Editing a nanobody against an AAA family ATPase

The target, an AAA family ATPase from Pseudomonadota (possibly one domain of it): MVLRNPWRCGKTEMKKQMASNDNDPGPRLGKVNEYLERNFPDFFAEARFHVGDDDYFLYSRFGQYLARSIEQRRAPRSKIYRGFTVLNKMARMSRKDPAVRRMLVSGPLEHLIDAPKARALAMKRLSPVAQGYLESLCE

The starting binder, a 113-residue nanobody: DVQLQASGGGSVQAGGSLRLSCVASQNIFRISLSGWYRQVPGSQRERVALIFRRSTDYAGSVEGRFTISRDNAKNSIYLQMNNLKPEDSAVYYCRADYGGDYWGQGTQVTVSS

A model of the two together, with the target as the first chain:
Amino acid sequence: MVLRNPWRCGKTEMKKQMASNDNDPGPRLGKVNEYLERNFPDFFAEARFHVGDDDYFLYSRFGQYLARSIEQRRAPRSKIYRGFTVLNKMARMSRKDPAVRRMLVSGPLEHLIDAPKARALAMKRLSPVAQGYLESLCE
Amino acid sequence: DVQLQASGGGSVQAGGSLRLSCVASQNIFRISLSGWYRQVPGSQRERVALIFRRSTDYAGSVEGRFTISRDNAKNSIYLQMNNLKPEDSAVYYCRADYGGDYWGQGTQVTVSS
């Protein structure tokens, strides 16, 4: 008998964004970008992106990198937890900036939710705010 | 190598509609962050709409008027643009992240009063 995964998720649309001016450049992640650069030089060598140009694609690639690292067991636990620190920093900012929430959800959290081991670890180790966003993707 | 081909632009009057299409040479949109950007000469490209597996994102200026969608069987994403305004006039580019950063050639949208 095959047990169903209780975290099997359907599609969820994330349509809300806070109004800003007509030329919305996306969120400013400043110190989060600096933390990512210091702690994940291998990611930047692989990704061929520069921090600051378009953080939506940067963080989508980082989510993919992090999920892959967890699924393949190719990174030490401490490095995985530094990756969750990046996402928790974004989640903290997202409480006051819905653009950061959209970037976090539409990028790294979508990658984590679709990877079974990464999802399980994220549901245990991410901050309550980030966990809530993951749960909303399951609806 | 991935190639993106954007089409569907044209000239319409304010209040009109257009539907943009972006066809990929490979089946990439199911697993890639993708979307539409636009550019007016002399300005930086700006985000219009993004789509990933379960979520979408819209710029505030187009929310409620534009809809992004995906058809995985046709290797395509679409931008349905309703209630067009003159300020929507721009070259529209599709973009995808698939092991690299890929852009379509662009398609011109012109909205006249």

Residues are numbered sequentially along each chain, not by an antibody scheme. Every structure and change in binding described here was computed, and none was measured.

The site combined an aromatic patch with charged surroundings. Binder L33 and L50 lay against target Y56, with L33 also reaching F57. In CDR3, R95 and D97 rested on target F57 and formed salt bridges with target D54 and R61, respectively. In CDR2, R53 and R54 paired with target D114, F52 and S55 met target E110, and D57 paired with target R102. Each variant was made from the best binder so far, called the parent sequence, and compared with it.

1. The G99→R variant's predicted grip on the target was looser than before. G99, in CDR3, had made no lasting target contact, and with arginine there the binder could not be placed reliably. Lost contacts did not explain this, though glycine may have allowed a loop shape that other residues resist. The edit was dropped.

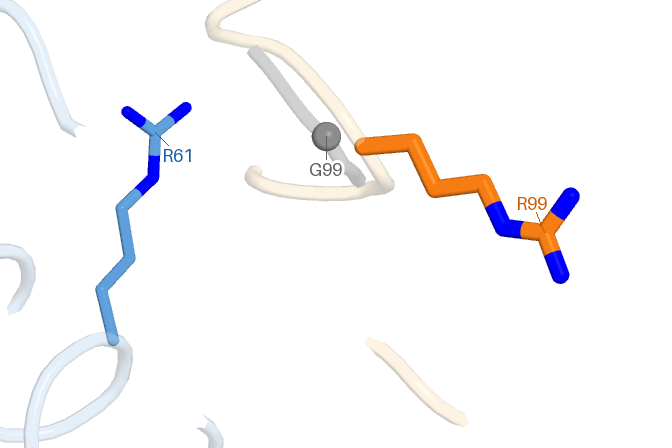
G99→R near target R61, with the old side chain in gray, the new one in orange and target residues in blue. Here and below, any dashes link polar atoms that lie close in one sampled model; only those that persist from model to model count as bonds in the text.

2. I'd call G99→L a predicted loser for binding the target. Again no dependable binding arrangement emerged, and the edit was discarded. A charged and a hydrophobic replacement had both done worse, suggesting that bulk or backbone freedom mattered more than charge.

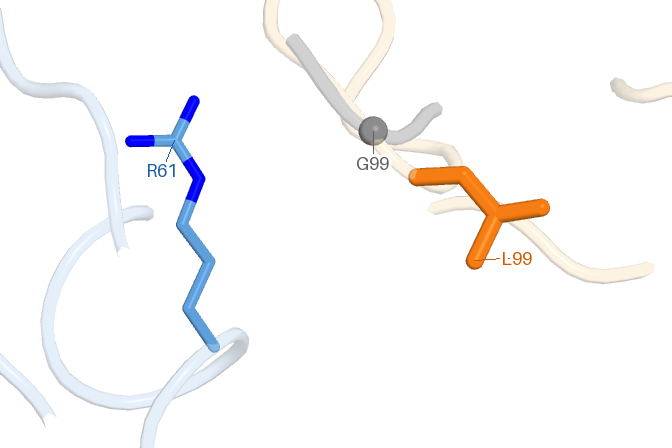
G99→L beside target R61.

3. Against the target, F52→S/S55→R made for a better predicted binder. F52 had lain against target E110 and H111, whereas S52 touched target S106 and hydrogen-bonded to E110. Position 55 gave up hydrogen bonds to target S106 and E110, its arginine leaning on target V105 instead. In effect, the serine serving E110 had moved along CDR2. Binder L50 also gained contact with target F57, binder I51 with target M14, and binder R53 with the backbone of target G10. The loop may have seated better, but neither edit could be credited alone. Both entered the parent sequence.

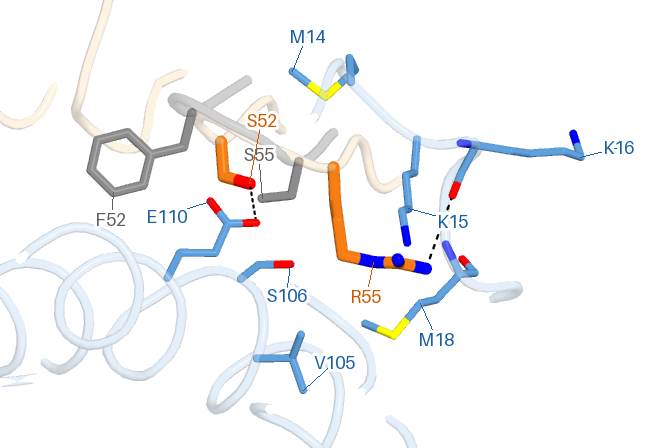
F52→S/S55→R among target M14, V105, S106 and E110.

4. The R54→F/R95→W variant's modelled grip was far looser than before. R54 had formed a salt bridge with target D114 and hydrogen bonds to the backbones of target C9 and L137. R95 had by then been paired with target D53 while resting on F57. Aromatic rings cannot replace salt bridges, a plausible reason why no convincing complex appeared, although the two losses were not separated. Neither edit was kept.

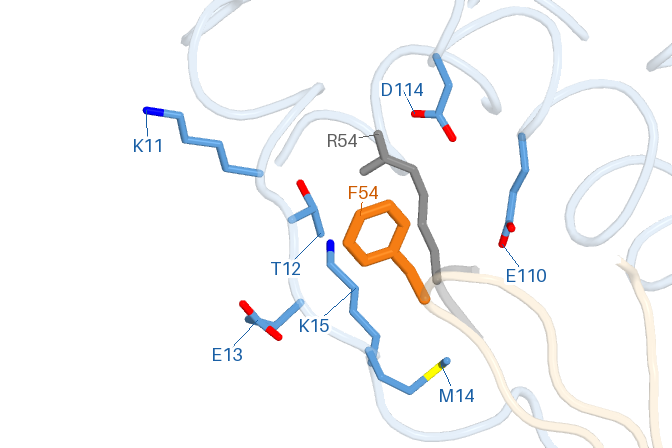
R54→F, overlaid on the parent's pose, with target K11, T12, E110 and D114.

5. I'd call I51→L/R53→Y a heavy loser for predicted binding. I51 had touched target M14, while R53 had bonded to target D114 and the G10 backbone. The variant's placement was uncertain. Removing a positive charge beside an aspartate was a likely cost, but the leucine's different branching could have contributed. The parent sequence stood.

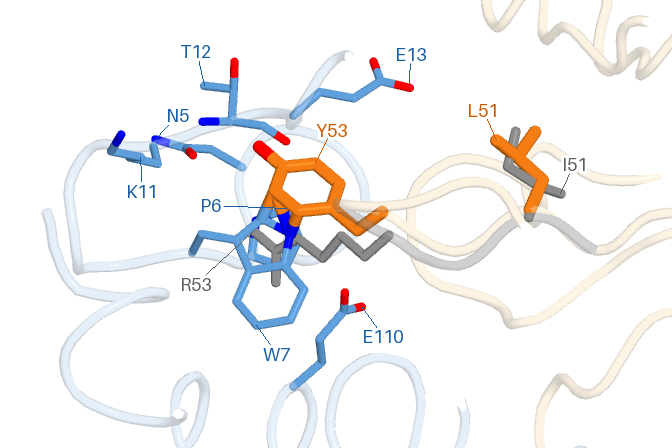
I51→L/R53→Y with target W7, K11, T12 and E110.

6. Against the target, L50→W made for a worse computed binder. Leucine had fitted against target Y56 and F57, and the tryptophan variant had no trustworthy bound position. Its double ring was perhaps too large for that space, however suitable an aromatic neighbor might seem. L50 stayed.

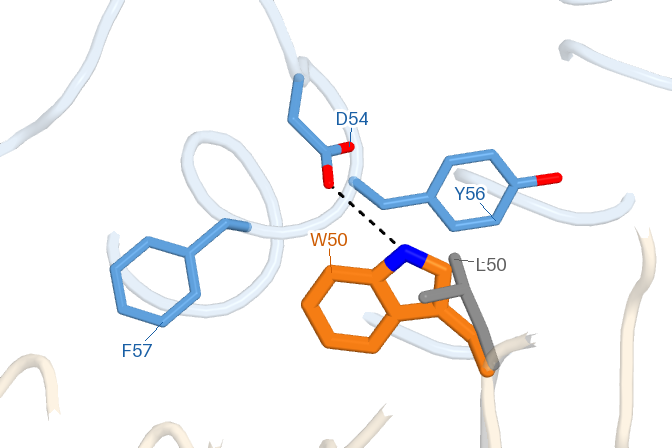
L50→W beside target D54, Y56 and F57.

7. The T56→N/G100→Q variant's expected grip was about as tight as before. T56 had touched target M14 and hydrogen-bonded to Q17, and G100 had grazed target R61. Neither replacement held a steady contact, and binder I51, R53 and R54 lost links to target M14, G10 and K15, respectively. These particular contacts with the target's N-terminal loop apparently contributed little. The edits were not carried forward.

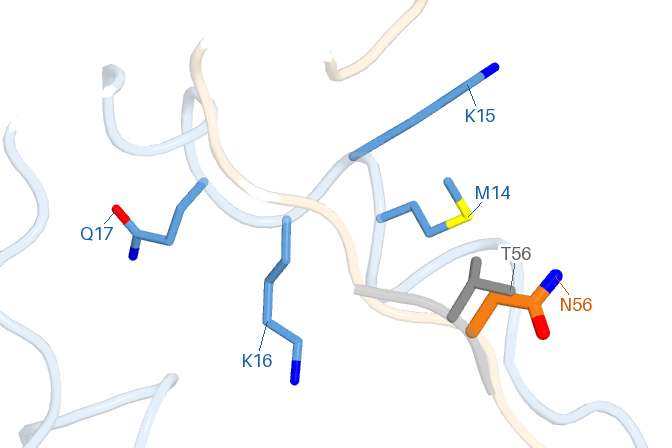
T56→N near target M14, K15, K16 and Q17.

8. I'd call S34→T/T56→I roughly neutral for predicted binding. In CDR1, T34 only brushed target F57, as serine had. I56 kept the contact with target M14 but, lacking a hydroxyl, lost the hydrogen bond to Q17. Binder R53 also let go of target G10. Both bonds again looked dispensable, and the parent sequence was retained.

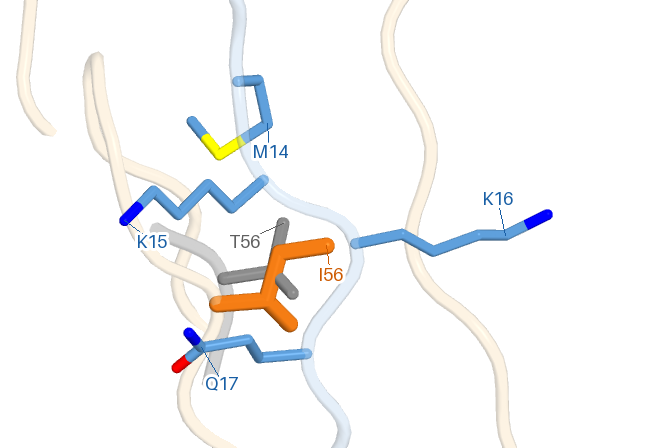
T56→I near target M14, K15, K16 and Q17.

9. Against the target, S52→Q/R55→Q made for a far worse modelled binder. S52 had engaged target S106 and E110, and R55 had rested on target V105. With the glutamines, no reliable contacts could be assigned. Glutamine can hydrogen-bond, but its reach may have been too long for position 52, and the charge lost at 55 may also have mattered. Both edits were dropped.

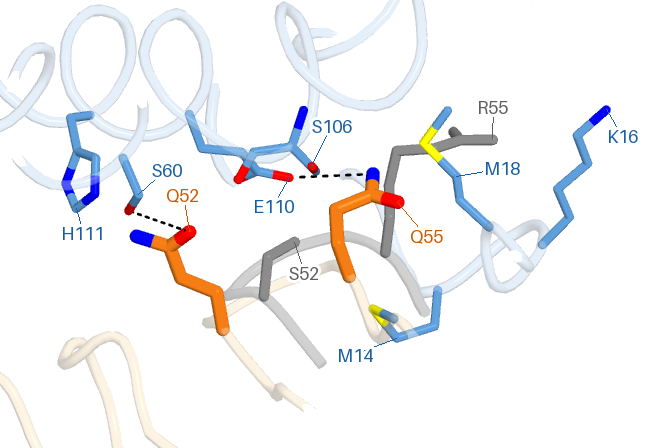
S52→Q/R55→Q among target M18, S106, E110 and H111.

10. The I31→K/S52→Y variant's predicted grip was much looser than before. I31 had only skimmed target H111, while S52 had bonded to target E110. The variant could not be positioned with confidence. Tyrosine may have crowded the reseated loop, but phenylalanine had fitted there at the start, so size was an incomplete explanation, and the lysine remained a suspect. Neither edit was adopted.

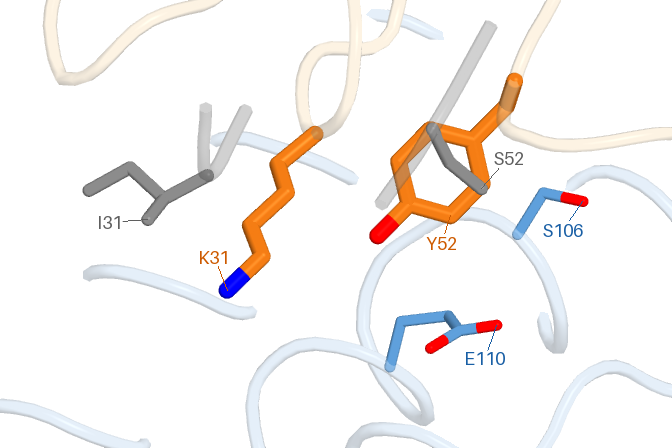
I31→K/S52→Y with target S106 and E110.

11. I'd call R53→K a winner for predicted binding. Lysine preserved the salt bridge with target D114 and the binder's backbone hydrogen bond to target E110, but not the bond to target G10. Binder G100 gained a backbone hydrogen bond to target R61, while binder I51 lost target M14 and binder R54 lost bonds to target K15 and L137. This exchange did not clearly explain the gain, though it suggested that positive charge mattered more at 53 than arginine's shape. K53 joined the parent sequence.

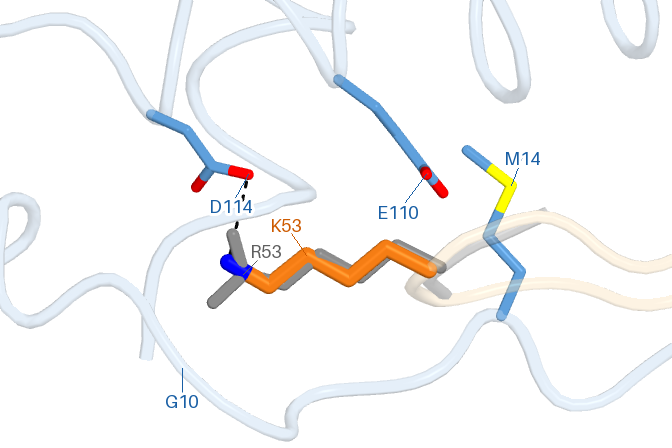
R53→K with target G10, M14, E110 and D114.

12. Against the target, S34→K/G99→L made for a worse predicted binder. K34 merely grazed target F57, like the serine before it, and L99 brushed target R61, where glycine had held no steady contact. Such faint contacts offered no explanation. The result agreed with the earlier cost of G99→L alone, leaving the lysine's share unknown. The parent sequence was unchanged.

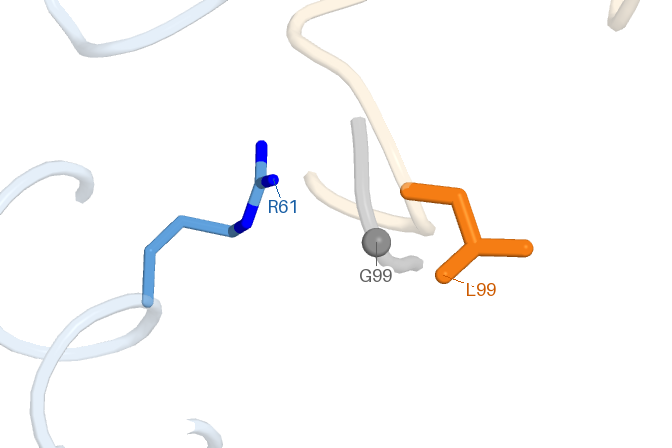
G99→L next to target R61.

13. The R30→S/D57→Y variant's computed grip was tighter than before. Position 30 had no stable target contact in either form. D57 had hydrogen-bonded to target Y56 and formed a salt bridge with R102, whereas Y57 spread across target M18, S20, R102 and S106. Binder S32 gained hydrogen bonds to target S60 and Q64, and binder K53 settled against target E110. Broad packing plausibly outweighed the lost salt bridge, although an indirect effect of S30 could not be excluded. Both edits were carried forward.

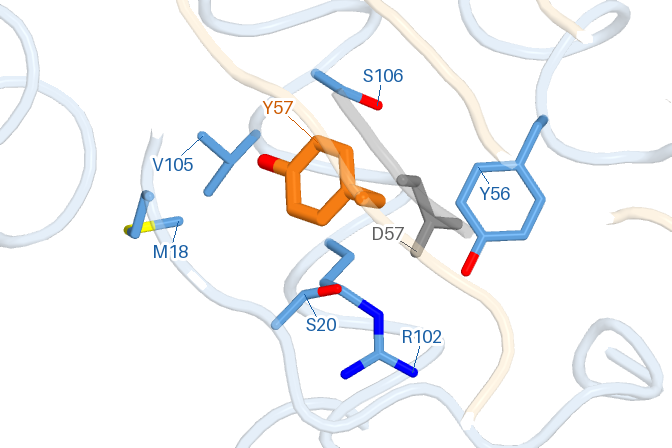
D57→Y among target M18, S20, Y56, R102 and S106.

14. I'd call S52→N a loser by a wide margin for predicted binding. Serine's hydrogen bond to target E110 gave way to one from asparagine to the backbone of target S106. Binder K53 lost its hold on E110, and binder S32 its bond to target S60. New salt bridges, from binder R54 to target E110 and binder R95 to target D54, did not compensate. This lone edit showed the value of S52, probably because its short hydroxyl side chain kept CDR2 aligned on E110. Serine stayed.

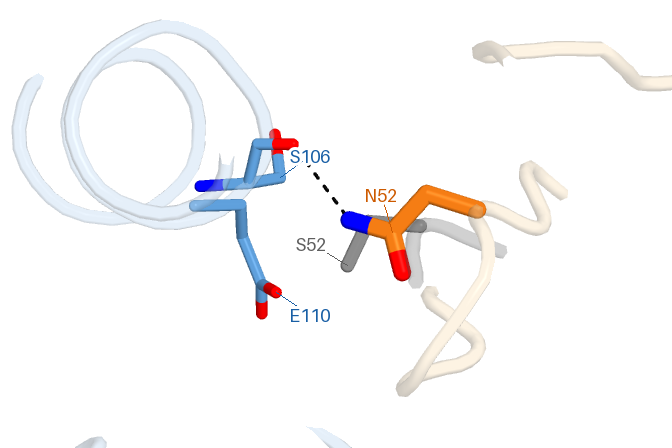
S52→N beside target S106 and E110.

15. Against the target, S32→N/R95→E made for a far worse modelled binder. S32 had bonded to target S60 and Q64, and R95 to target D53 while lying on F57. No credible bound arrangement remained. Glutamate would have faced the acidic target D53 and D54, so repulsion was a reasonable inference, though N32 may have added to the damage. Neither edit was kept.

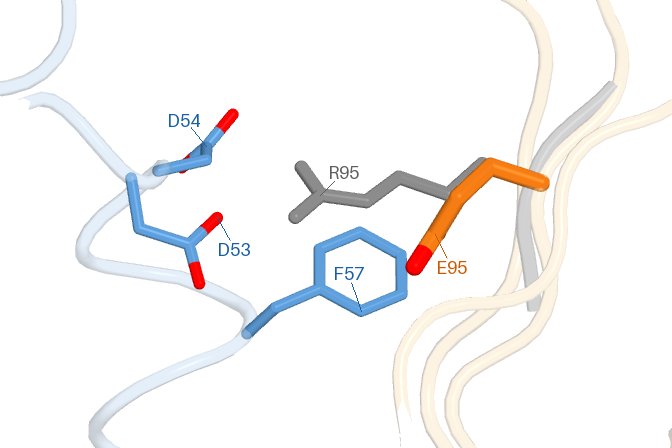
R95→E, overlaid on the parent's pose, with target D53, D54 and F57.

The best design was variant 13, carrying R30→S/F52→S/R53→K/S55→R/D57→Y relative to the start. It was predicted to bind far better than the starting nanobody, with moderate confidence in its modelled interface.

Its sequence: DVQLQASGGGSVQAGGSLRLSCVASQNIFSISLSGWYRQVPGSQRERVALISKRRTYYAGSVEGRFTISRDNAKNSIYLQMNNLKPEDSAVYYCRADYGGDYWGQGTQVTVSS

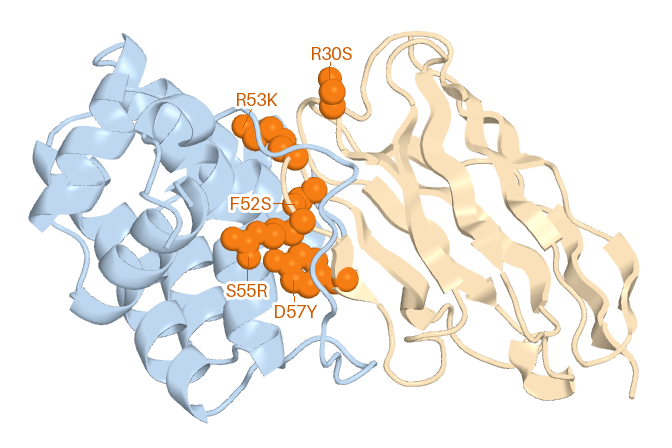
The whole final complex, with the target in pale blue, the binder in pale orange and side chains that differ from the start as orange spheres.

The predictions favored a binder whose CDR2 met target E110 and D114 with a small hydroxyl at 52 and positive charges at 53 and 54, lysine being preferred at 53. They also favored tyrosine at 57, tested only alongside S30, lying across target M18, S20, R102 and S106. Binder L33 and L50 covered target Y56 and F57, while framework Y37 and R47 engaged target D54. Around that patch, binder R95 and D97 complemented the charges of target D53 and R61, and binder S32 bonded to target S60 and Q64. Of these, positions 33, 37, 47 and 97 were never varied, whereas position 56 tolerated both polar and hydrophobic replacements.

The predictions disfavored replacing the binder's G99, enlarging L50 to tryptophan, or exchanging S52 even for asparagine. On the weaker evidence of paired edits, they also argued against removing the positive charges at 53, 54 and 95 that faced the target's acidic residues.